Designing a nanobody against a HicB-like antitoxin domain

The target is the HicB-like antitoxin domain-containing protein of Methylomicrobium, possibly just one domain of it.

Target sequence: MRYLAIIEPAHNGFTAYSPDLPVCSVNSLTEEKAAEALKEALKRHIKKMKQGGLETPQSYCKTTVIEITF

Starting nanobody, our first template: QVQLQESGGGLVQTGGSLRLSCKASGRTFSIQLMAWSRQAPGKQREFVASILVKSGHTYYSGSVKGRFTVSRDNAKETVYLQMNDLKPEDSAVYYCAAVSIEESGGESDLSIYWGRGTQVTVSS

This is the structural model for those sequences.
């Protein structure tokens, strides 16, 4: 299964979360570590939801680049 | 810390419609997803539908897709399940669920809260 990850600069590193399943956000020193930490956190939460009798949404978010001209 | 109260269950004939409601109270600002599950006698609880609070994106089990619609009124902290074209197989106790995220010490904790359920009975 695939989820979109958003990685943003933060005070001392990077923050990562998924808009497809916004049940956590994580912080790490590098983009790569933030993405990996998000993956592990989402694995735990998805497992807990499924064990509780819920299903998680399939990924639905898309990315695009928009150019603003003046 | 989240309380859920379902309503709107009852007896309805095959082909009929029913609308369930679930009102959330307590620490509702931490709710990220609300859902419906159901349980018939002698069967395991099964997922029915869910809605993401922020985006409004919905997800359905295959057995109800096209017949049921989940929606949410953010101002009332209420999720709904519109059930159309009901079948005897839809007879069950329907439970509302809320997925809440609590943050503590830099960690996120996921909690699932359940309502008491409301009975739906579909007669031939």
């Amino acid at each position: 299964m695939r989820y979109l990850a958003i990685i943003e600069p933060a005070h001392n590193g990077f923050t990562a979360y998924s808009p497809d399943l916004p049940v956590c956000s994580v912080n790490s020193l590098t983009e790569e570590k933030a993405a990996e930490a998000l993956k592990e956190a989402l694995k735990r939460h998805i497992k807990k939801m499924k064990q509780g009798g819920l299903e998680t949404p399939q990924s639905y978010c898309k990315t695009t680049v928009i150019e603003i001209t003046f | 810390q989240v309380q859920l109260q379902e309503s709107g269950g009852g007896l309805v004939q095959t082909g009929g419609s029913l609308r369930l409601s679930c009102k959330a109270s307590g620490r509702t600002f931490s709710i990220q997803l609300m859902a419906w599950s159901r349980q018939a006698p002698g069967k395991q609880r099964e997922f029915v539908a869910s809605i993401l609070v922020k985006s409004g994106h919905t997800y359905y089990s295959g057995s109800v897709k096209g017949r049921f619609t989940v929606s949410r009124d953010n101002a009332k902290e209420t999720v709904y399940l519109q059930m159309n074209d009901l079948k005897p197989e839809d007879s069950a106790v329907y439970y509302c669920a809320a997925v809440s995220i609590e943050e503590s010490g830099g960690e996120s904790d996921l909690s699932i809260y359940w309502g008491r359920g409301t009975q739906v009975t579909v007669s031939s």

The site spans a target loop around P22 and V23, a helix carrying R44, H45, K48 and M49, and a loop from L54 to Y60. Both chains are numbered sequentially, without an antibody numbering scheme. Residues belong to the binder unless labelled as the target's. All structures and binding effects here come from calculation, not experiment.

1. With Q32R and L33I in CDR1, predicted binding is stronger. Both original residues only graze the target. R32 now hydrogen-bonds to the backbone of target P22, and the branched I33 packs against target M49. Either contact could explain the gain, and both mutations enter the template.

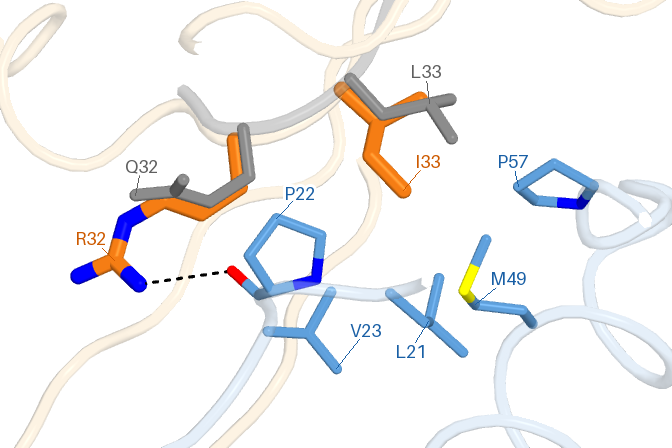
Q32R and L33I near target P22, V23 and M49, with old side chains gray, new ones orange and target residues blue. These views use one predicted model apiece and draw its polar contacts as dashes; a bond that most other predictions lack is treated as absent in the text.

2. The CDR2 variant H57R with Y59S underperforms in silico. Arginine rests on target Y60 as histidine did, but serine cannot replace the ring of Y59, which covers target E55, T56 and P57. Framework F47 also leaves target L54. Lost packing is the likely cost.

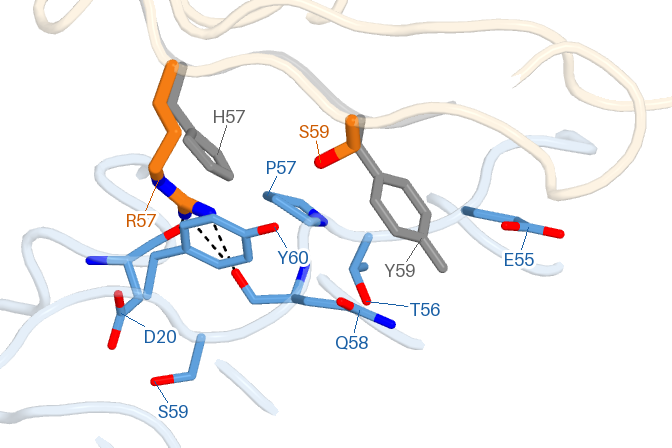
H57R and Y59S beside target E55, T56, P57 and Y60.

3. Predicted affinity falls with I101R and D109R in CDR3. R101 keeps the contact with target V23, adds target C24 and hydrogen-bonds to target S25. However, reversing the charge at 109 removes a salt bridge to target K48. I33 also loses target M49, and S108 its hydrogen bond to target H45. These losses seem to outweigh the new contacts.

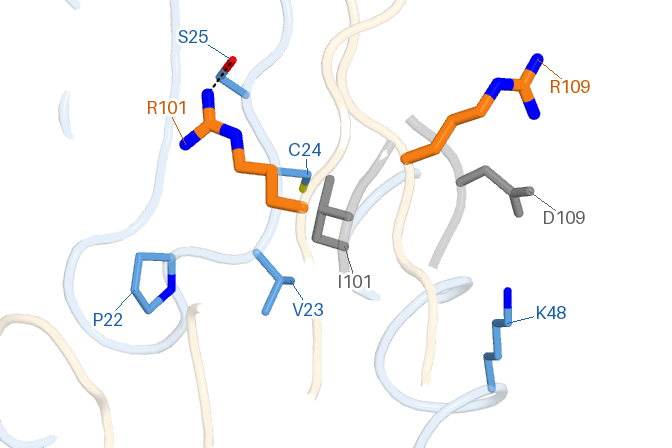
I101R and D109R with target V23, C24, S25 and K48.

4. Combining S55Y and Y59F gives weaker predicted binding. Position 55 trades a hydrogen bond to target Y60 for packing on target P19 and P22. F59, lacking the hydroxyl, keeps target P57 but shifts from target E55 and T56 toward Q58 and Y60, while F47 loses target L54. Either hydroxyl may matter in its original place.

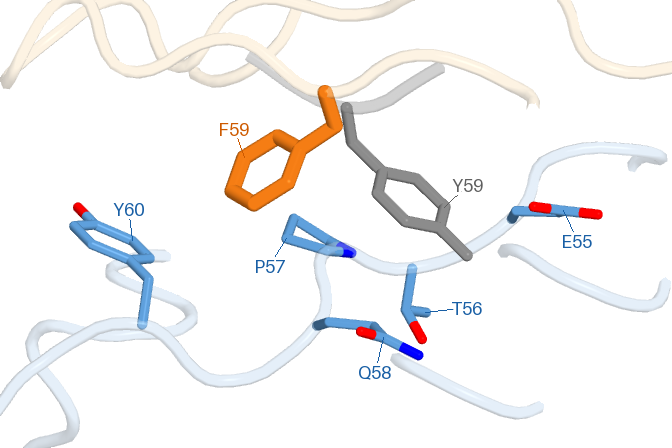
Y59F against target E55, T56, P57, Q58 and Y60.

5. The variant with S108E and L110F is expected to be a weaker binder. The longer glutamate loses serine's hydrogen bond to target H45. F110 retains leucine's contacts with target H45, K48 and M49 and also reaches target V23. The missing bond or the ring's bulk could be responsible.

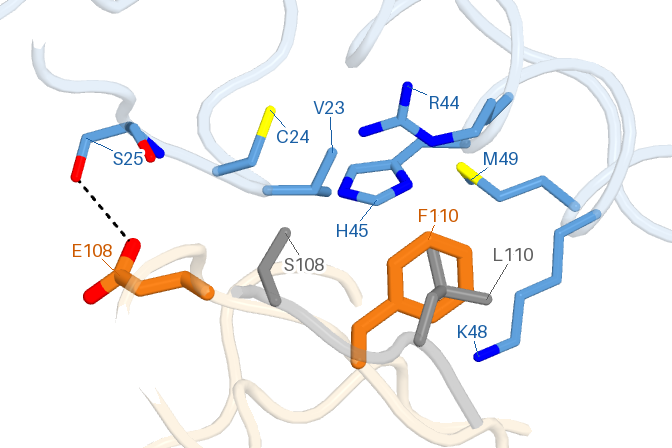
S108E and L110F near target V23, H45, K48 and M49.

6. R32S together with E103D lowers predicted affinity. The short serine gives up arginine's hydrogen bond to the backbone of target P22. Position 103 has no stable contact with either acidic side chain, so suspicion falls mainly on position 32.

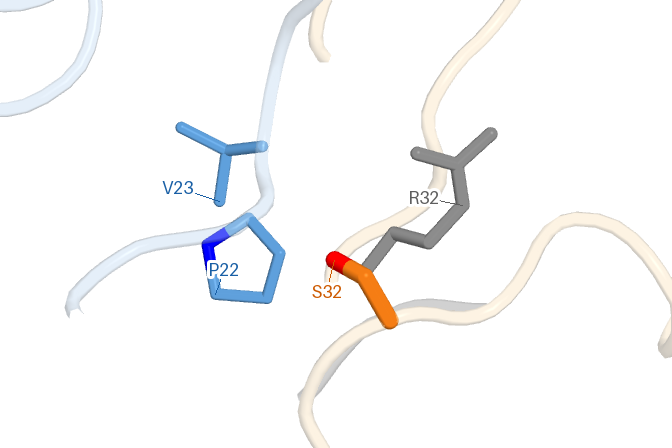
R32S next to target P22 and V23.

7. For S55I with D109H, predicted binding is weaker. Isoleucine touches target Y60 but has no hydroxyl to bond with it, and histidine loses aspartate's salt bridge to target K48. Nonpolar contact apparently fails to repay these polar losses.

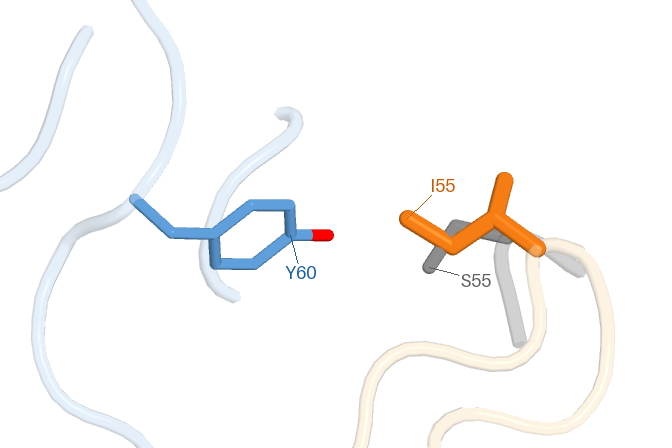
S55I beside target Y60.

8. L52I with S104Y outperforms the template in silico. Leucine at 52 packs on target Y60, whereas isoleucine, branching closer to the backbone, also meets target P22. Y59 gains a hydrogen bond to the backbone of target E55. Position 104 stays without lasting contact, which suggests that the benefit lies in CDR2. Both mutations are carried forward.

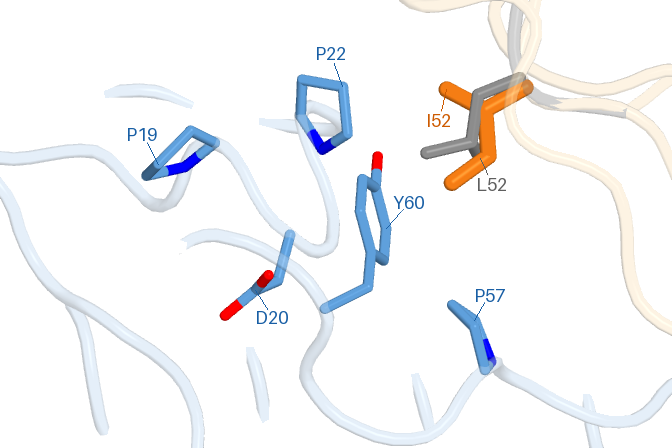
L52I with target P22, P57 and Y60.

9. Predicted affinity falls sharply with H57K and A97S. In the template, the H57 ring lies against target Y60, and A97 just brushes target L54. A flexible lysine and a polar serine may suit these places poorly, but the variant has no reliably modelled placement, so its contacts cannot tell us.

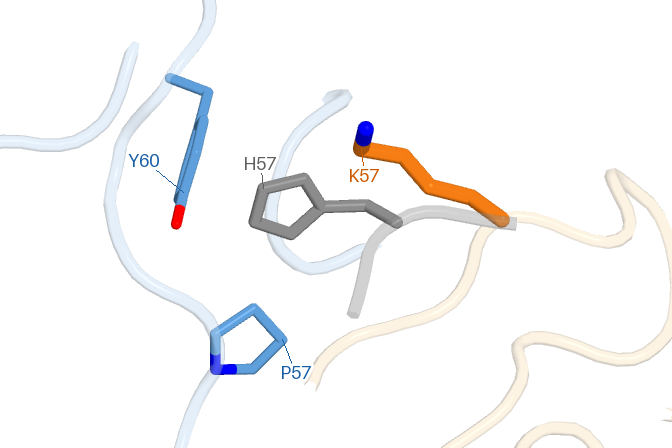
H57K near target P57 and Y60.

10. Y59R plus V99I is expected to be a much weaker binder. The template's Y59 packs along target E55 to P57 and bonds to the E55 backbone, while V99 sits at the edge of target M49 and L54. The variant's binding position is uncertain. Losing the tyrosine is a plausible cause, though crowding at 99 is possible too.

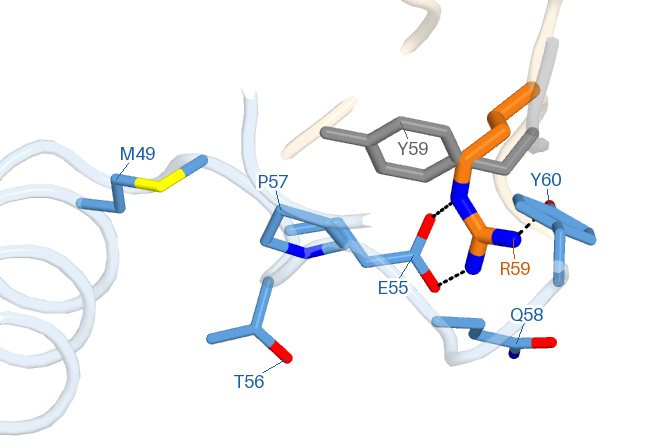
Y59R alongside target E55, T56 and P57.

11. With I101Y and L110E, the design underperforms in silico. Y101 adds packing on target C24 and a hydrogen bond to the backbone of target S25. E110 forms a salt bridge with target R44 and a hydrogen bond with target H45, but gives up leucine's packing on target K48 and M49, which I112 takes over. Y59 loses its bond to target E55. New polar contacts need not pay, perhaps because their partners must first shed water.

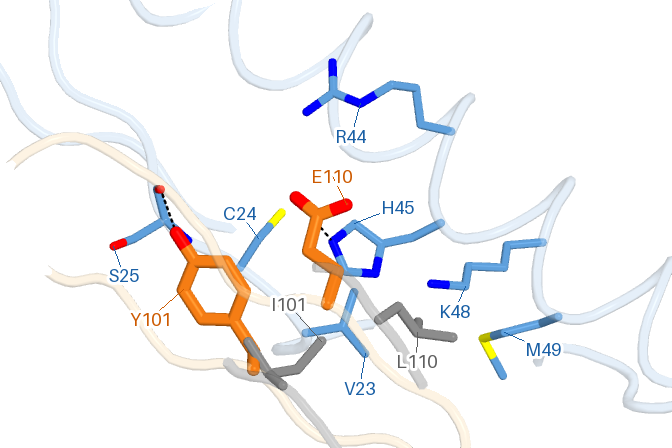
I101Y and L110E among target V23, S25, R44, H45, K48 and M49.

12. Predicted binding is far weaker with R32W and S55I. R32 only skims the target in this template, while tryptophan packs against target L21, P22, M49 and P57. Yet I33 loses target M49, I52 loses target P22, and the hydrogen bonds from positions 55 and 59 disappear. The large ring may be displacing its neighbours.

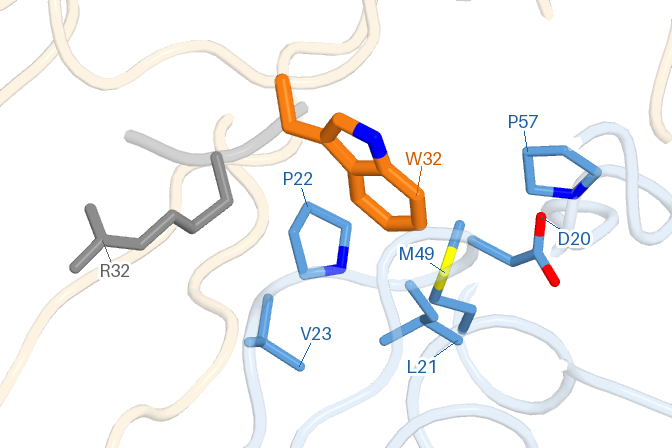
W32, from the R32W mutation, with target L21, P22, M49 and P57.

13. V99Q with I112L brings a large fall in predicted affinity. In the template, I112 packs on target L54, and V99 lies near target M49 and L54. A polar amide or a differently branched side chain could disturb this hydrophobic patch, but no dependable model of the complex emerges to show it.

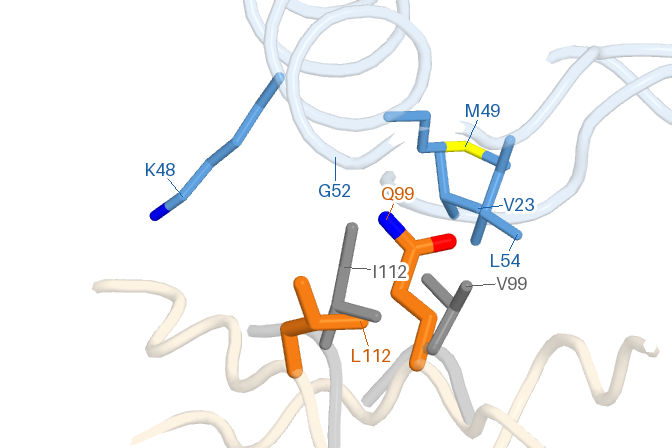
V99Q and I112L overlaid on the template's pose, near target M49 and L54.

14. S55T and L110F together underperform badly in silico. Threonine preserves the hydrogen bond to target Y60, and F110 again adds target V23 to leucine's contacts. Elsewhere, I52 loses target Y60 and Y59 its bond to target E55. Extra bulk may shift the fit, although the contacts hardly explain so large a drop.

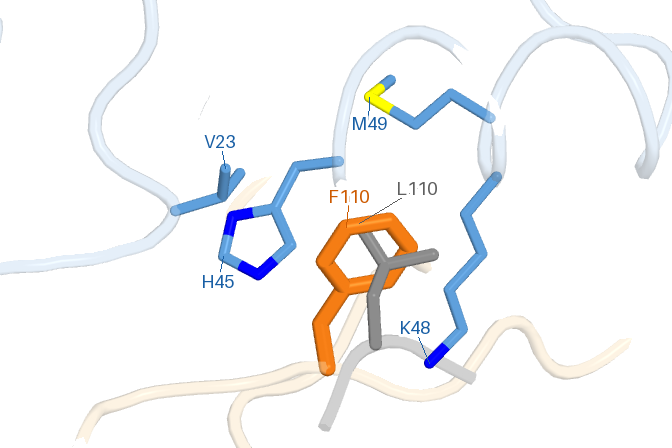
L110F against target V23, H45, K48 and M49.

15. The R32N and I101L variant is expected to be a far weaker binder. N32 improves on arginine's faint contact, bonding to the backbone of target P22 and packing on target V23. L101 moves from target V23 to C24. Isoleucine's shape may matter here, but the size of the loss remains unexplained.

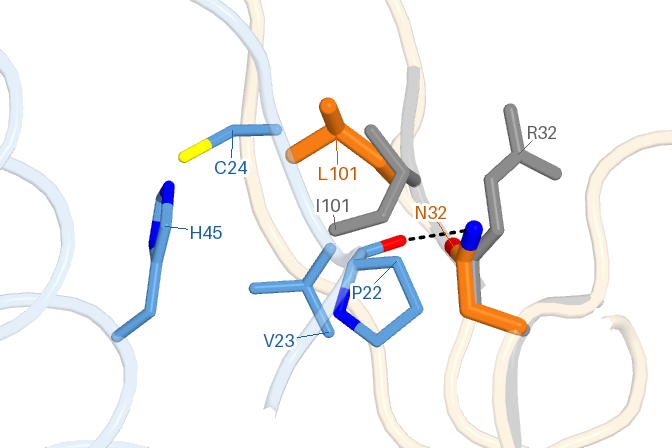
R32N and I101L near target P22, V23 and C24.

16. Predicted affinity rises with A35N and K54R. Asparagine reaches far enough to pack on target L54, which alanine scarcely touches, although F47 loses that contact. R54 packs on target P22 just as lysine did, and I52 exchanges target Y60 for P57. Closer packing at 35 is a plausible reason for the gain, and both mutations are kept.

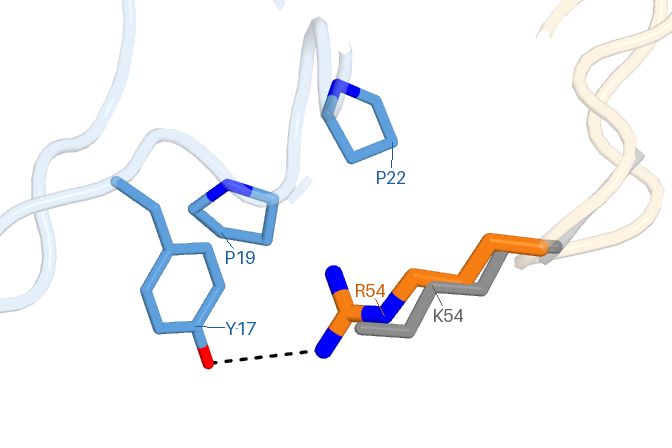
K54R with target Y17, P19 and P22.

The best design carries Q32R, L33I, A35N, L52I, K54R and S104Y. Its interface is modelled with confidence, and it is expected to be a much stronger binder than the starting nanobody.

Final sequence: QVQLQESGGGLVQTGGSLRLSCKASGRTFSIRIMNWSRQAPGKQREFVASIIVRSGHTYYSGSVKGRFTVSRDNAKETVYLQMNDLKPEDSAVYYCAAVSIEEYGGESDLSIYWGRGTQVTVSS

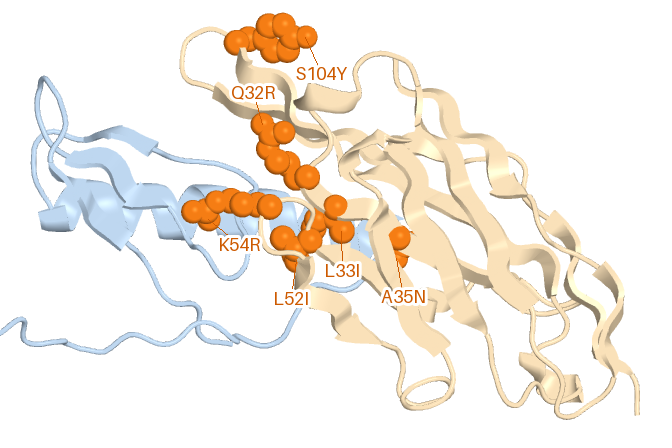
The final complex, with the target pale blue, the binder pale orange and side chains that differ from the start as orange spheres.

What does this target want? Mutations came in pairs, so preferences at single positions are inferences. The predictions favor closely fitted aliphatic side chains on the target's nonpolar surface: I33 and L110 on target M49, I52 on target P22 and P57, I101 on target V23, and I112 on target L54, joined there by N35 and W114. Arginines at 32 and 54 suit the target's P22–V23 loop. Rings are favored at H57, against target Y60, and at Y59, along target E55 to P57.

The favored polar partners are small serines at 55 and 108, bonding to target Y60 and H45, and aspartate at 109, although its salt bridge to target K48 is not evident in the final model. The predictions argue against bulky aromatics at 32, 55, 101 and 110, against replacing Y59, and against disturbing V99 and I112. Above all, avoid adding a contact at the expense of those already in place.